The target was human StAR-related lipid transfer protein 7, mitochondrial (STARD7).

Target sequence: FQSSGVQHHPPEPKAQTEGNEDSEGKEQRWEMVMDKKHFKLWRRPITGTHLYQYRVFGTYTDVTPRQFFNVQLDTEYRKKWDALVIKLEVIERDVVSGSEVLHWVTHFPYPMYSRDYVYVRRYSVDQENNMMVLVSRAVEHPSVPESPEFVRVRSYESQMVIRPHKSFDENGFDYLLTYSDNPQTVFPRYCVSWMVSSGMPDFLEKLHMATLKAKN

Starting antibody Fv, numbered sequentially along each chain: VH: QVQLQESGPGLVKPSETLSLTCTVSGGSISRYYWTWIRQPPGKGLEWIGFIYYENETRYNPSLKSRATISVDTSKNQFSLKLSSVTAADTAVYYCAREGQFHDFMYFDSWGQGTLVTVSS VL: AIQMTQSPSSLSASVGDRVTITCRASQDIFNMLSWYQQKPGKAPKLLIYMASSLQSGVPSRFAGRGSGTDFTLTISSLQPEDFATYYCLQDNLYPDTFGQGTKVEIK

The structures and binding effects here were predicted by a model, and experiments might show something different.

The first variant, light Asp91→Asn, was predicted to be severely damaging. In the starting design, which served as the template, this CDR-L3 aspartate formed a salt bridge and a backbone hydrogen bond with target Lys36. Asparagine kept the shape but removed the charge, and no reliable complex was modelled, suggesting that the charge pair mattered.

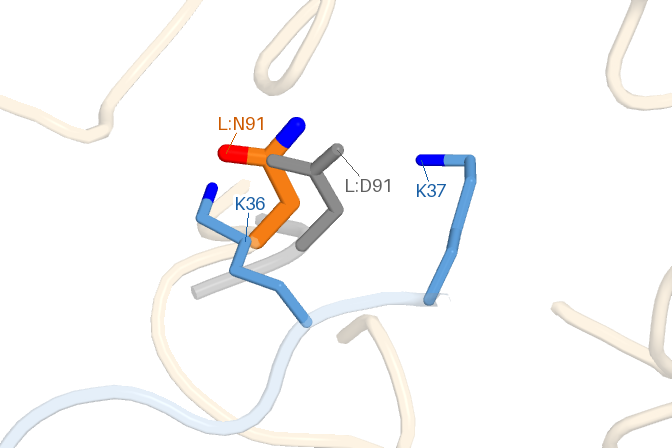
Light Asp91→Asn near target Lys36 and Lys37, with the old side chain gray, the new one orange and target residues blue. Here and below, any dashes link polar atoms that lie close in one sampled model; a bond that most other predictions lack is treated as absent in the text.

Heavy Tyr53→Met with heavy Phe101→Glu was predicted to be strongly deleterious. Tyr53 in CDR-H2 had rested against target Thr61 and Asp62, while Phe101 in CDR-H3 had no consistent partner. The variant could not be placed with confidence, and either the lost rings or the added charge might have been responsible.

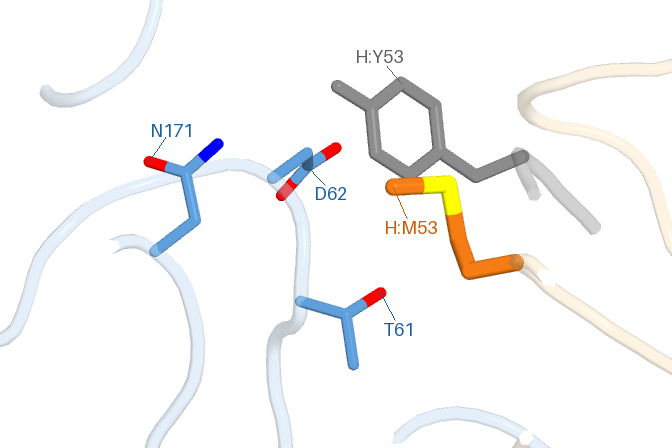
Heavy Tyr53→Met beside target Thr61, Asp62 and Asn171.

For light Tyr94→Lys, the predicted effect was highly damaging. The CDR-L3 tyrosine had lain against target Asp35, and their backbones shared a hydrogen bond. Lysine might have seemed a natural partner for aspartate, but the binding geometry became uncertain. A flexible chain perhaps supported the backbone pairing less well than a ring.

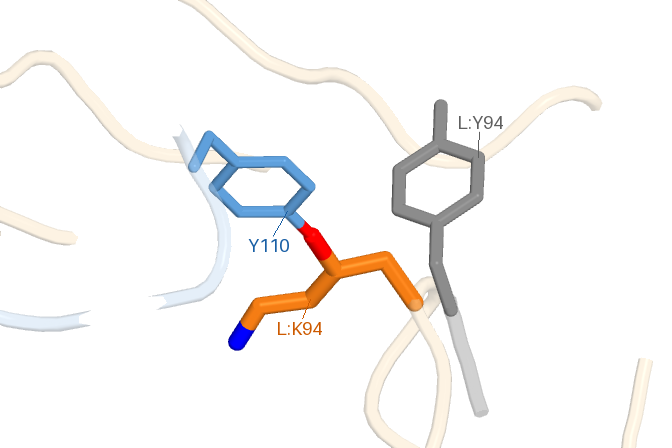
Light Tyr94→Lys with target Tyr110, the old binder superimposed on the new pose.

Together, heavy Tyr33→Trp and heavy Gln100→Lys were predicted to be tolerated, leaving the template unchanged. In CDR-H1, tryptophan preserved the packing against target Lys37 and His38 but gave up tyrosine's hydrogen bond to the histidine. In CDR-H3, lysine only grazed the target helix around Glu205, much as glutamine had. Nearby contacts came and went without apparent net benefit.

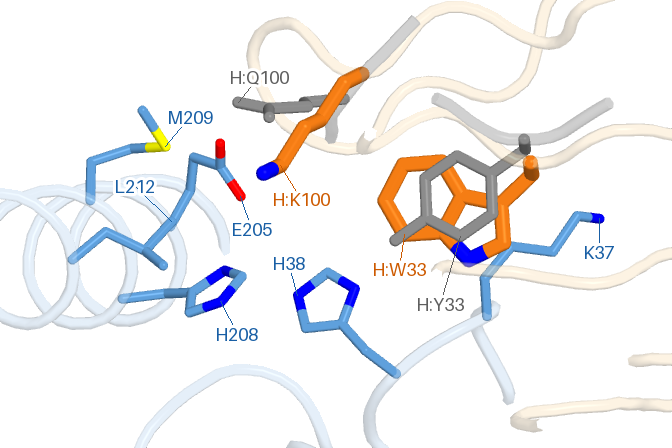
Heavy Tyr33→Trp and Gln100→Lys with target Lys37, His38, Glu205, His208, Met209 and Leu212.

Heavy Tyr52→Phe was predicted to be severely deleterious. This CDR-H2 tyrosine had packed against target His38 and hydrogen-bonded to target Asp62. Removing just its hydroxyl left no dependable model of the complex, which pointed to that hydrogen bond as an anchor.

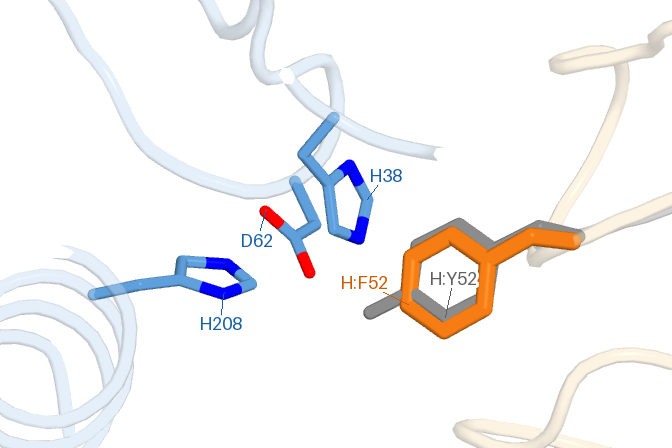
Heavy Tyr52→Phe among target His38, Asp62 and His208.

Combining heavy Gln100→Tyr with light Leu93→Ile was predicted to be advantageous. Where glutamine had brushed target Glu205, tyrosine lay against target His208 and Met209 and hydrogen-bonded to the histidine. At light position 93, packing shifted from target Met32 and Met34 to Met34 and Asp35. Fuller contact with the helix was a plausible explanation, although neither change was tested alone. Both entered the template.

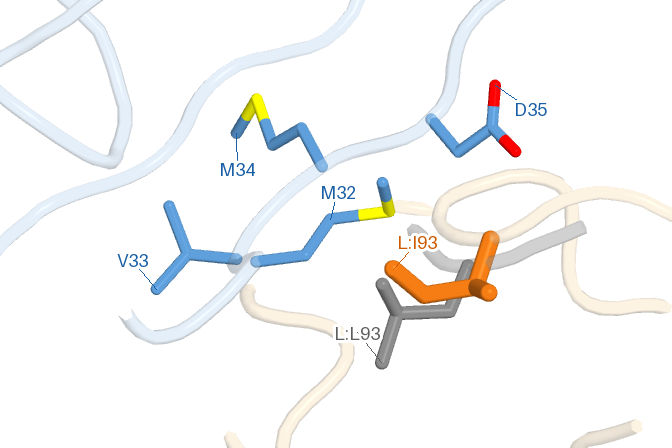
Light Leu93→Ile along target Met32, Val33, Met34 and Asp35.

Heavy Tyr33→Gln, paired with the reversion light Ile93→Leu, was predicted to be very damaging. The template's tyrosine had engaged target Lys37 and His38, and its isoleucine target Met34 and Asp35, but the variant had no trustworthy placement. Because leucine had fitted the starting interface, losing the ring at heavy position 33 seemed the likelier cause.

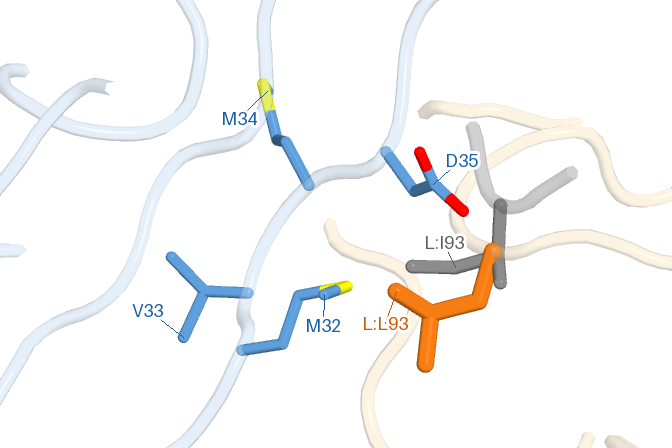
Light Ile93→Leu beside the target stretch from Met32 to Asp35.

The prediction for heavy Tyr100→Ile with light Met50→Gln was neutral, and neither was kept. Isoleucine lost the hydrogen bond to target His208 and only skimmed the helix, while light position 50 had no stable contact either way. New packing of heavy Tyr52 on target His208 and heavy Asp103 on target Pro201 may have compensated. This cautioned against crediting the earlier gain to heavy Tyr100 alone.

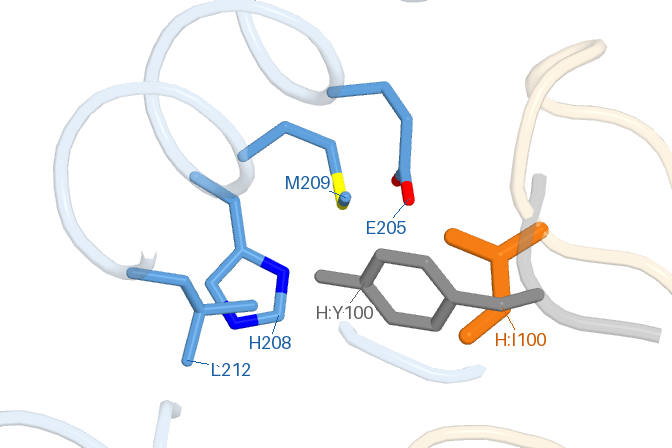
Heavy Tyr100→Ile facing target Glu205, His208, Met209 and Leu212.

A variant carrying heavy Phe50→Tyr and light Met50→Lys was predicted to be beneficial and became the template. Both heavy-chain rings packed against target Lys37, and neither light-chain residue, in CDR-L2, touched the target consistently. Heavy Phe101 also lost a contact with target Glu205. The contacts did not explain the gain.

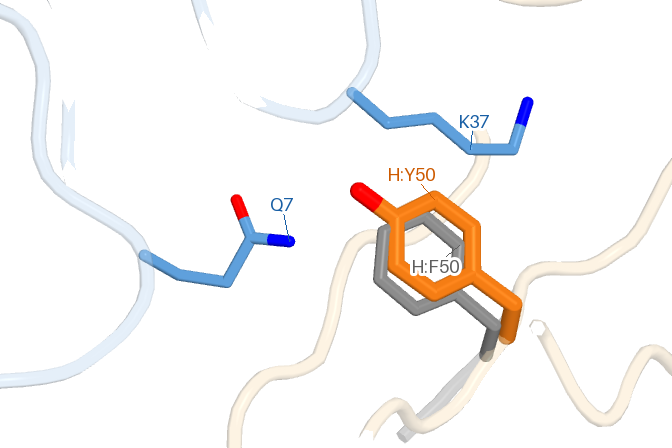
Heavy Phe50→Tyr with target Gln7 and Lys37.

Light Met32→Tyr was predicted to be neutral and was not adopted. The CDR-L1 methionine had touched only target Ser197. Tyrosine also reached target Met34 and Lys36 and hydrogen-bonded to the Ser197 backbone. However, the salt bridge from light Asp91 to target Lys36 disappeared, possibly cancelling those gains.

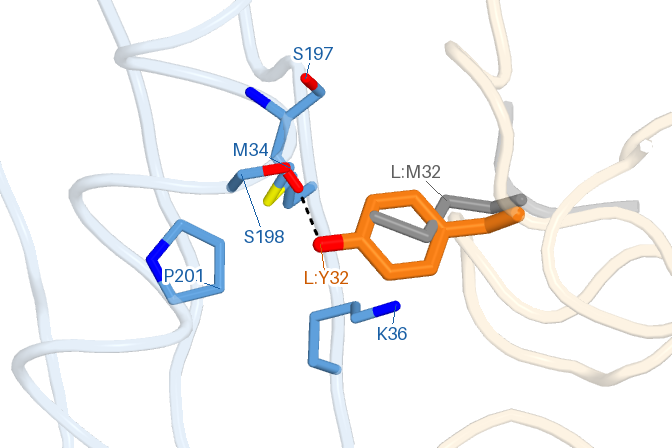
Light Met32→Tyr amid target Met34, Lys36, Ser197, Ser198 and Pro201.

At the same position, light Met32→Trp was predicted to be slightly advantageous and was carried forward. The indole extended the contact from target Ser197 to Met34, Lys36 and Pro201, and hydrogen-bonded to the backbone of target Val196. Light Lys50 gained a hydrogen bond to the backbone of target Ser197. The larger ring probably helped by spanning strand and helix while sparing the light Asp91 salt bridge.

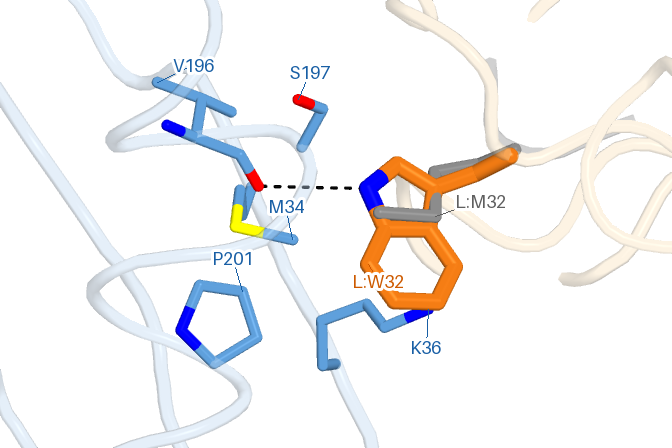
Light Met32→Trp amid target Met34, Lys36, Val196, Ser197 and Pro201.

Light Tyr94→His was predicted to be tolerated, and the template kept its tyrosine. Histidine retained both the packing and the backbone hydrogen bond with target Asp35. Set beside the lysine variant, this suggested that a flat ring mattered more than tyrosine's hydroxyl. Elsewhere, heavy Arg31 lost its salt bridge to target Asp62 as other contacts formed.

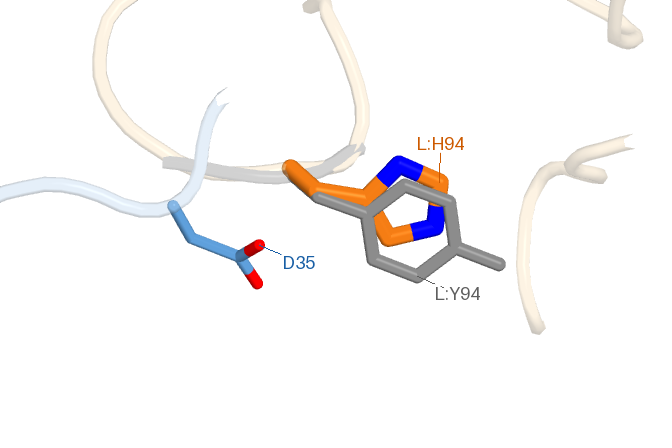
Light Tyr94→His next to target Asp35.

Making heavy Tyr50→Gln and light Phe30→Lys together was predicted to be strongly deleterious. The tyrosine had leaned on target Lys37, and the CDR-L1 phenylalanine had covered target Val33, Ser193 and Val196. No convincing complex emerged. A charge would probably have suited that largely nonpolar patch poorly, but the two changes could not be separated.

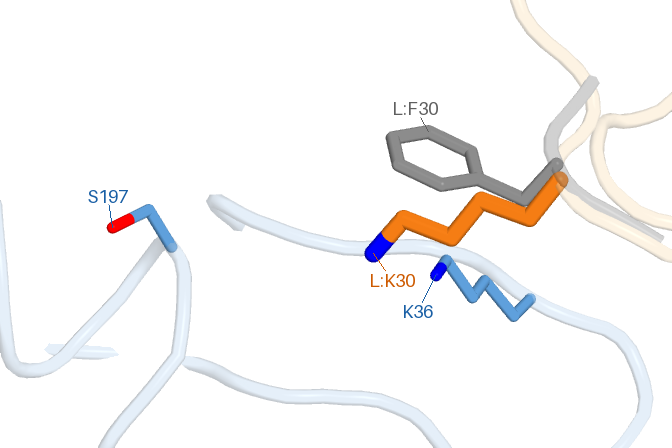
Light Phe30→Lys with target Lys36 and Ser197, the old binder superimposed on the new pose.

Heavy Arg58→Glu plus light Asn31→His was predicted to be highly damaging. The CDR-H2 arginine had formed a salt bridge with target Asp35 and a hydrogen bond to the backbone of target Lys36. Glutamate lost both and touched target Gln7 instead. Histidine kept asparagine's contact with target Ser197 and added Ser198, but neighbouring light Trp32 lost its hold on target Met34 and Val196. Charge reversal was the likely main cost, although histidine may have contributed.

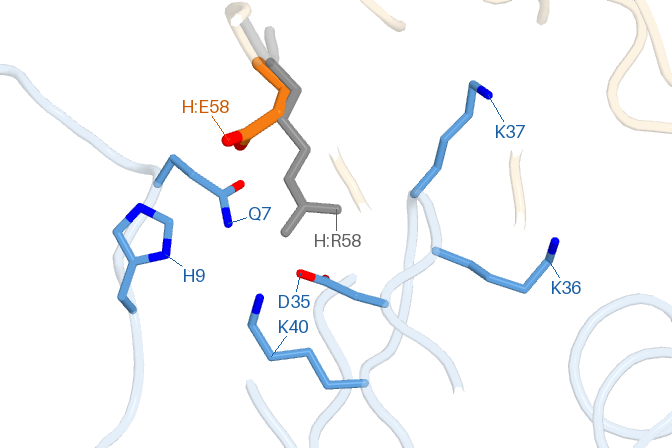
Heavy Arg58→Glu with target Gln7, His9, Asp35, Lys36, Lys37 and Lys40.

The best design carried heavy Phe50→Tyr and Gln100→Tyr with light Met32→Trp, Met50→Lys and Leu93→Ile. It was predicted to be far better than the start, and its interface was modelled with confidence.

Final sequence: VH: QVQLQESGPGLVKPSETLSLTCTVSGGSISRYYWTWIRQPPGKGLEWIGYIYYENETRYNPSLKSRATISVDTSKNQFSLKLSSVTAADTAVYYCAREGYFHDFMYFDSWGQGTLVTVSS VL: AIQMTQSPSSLSASVGDRVTITCRASQDIFNWLSWYQQKPGKAPKLLIYKASSLQSGVPSRFAGRGSGTDFTLTISSLQPEDFATYYCLQDNIYPDTFGQGTKVEIK

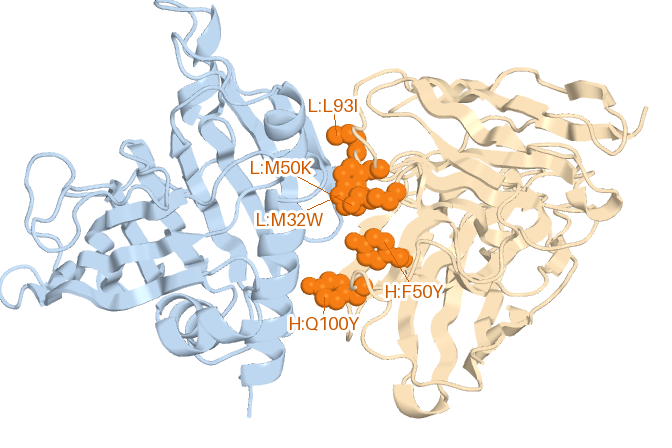
The final complex, with the target pale blue, the binder pale orange and side chains that differ from the start as orange spheres.

Overall, the predictions favored a binder that held the target stretch from Val33 to His38 with complementary charges and rings. The charges were light Asp91 against target Lys36 and, probably, heavy Arg58 against target Asp35. The rings sat at light 94 beside target Asp35 and at heavy 33 and 50 beside target Lys37, with some freedom in ring type. Heavy 52 appeared to need tyrosine's hydroxyl for target Asp62.

Toward the target's helices, the predictions modestly favored tryptophan at light 32. Heavy Tyr100 with light Ile93, and heavy Tyr50 with light Lys50, were supported only as pairs. The predictions argued against neutralizing or reversing the anchoring charges and against trading interface rings for flexible side chains, although the evidence at heavy 33, 50, 53 and 58 and light 30 came from combined changes.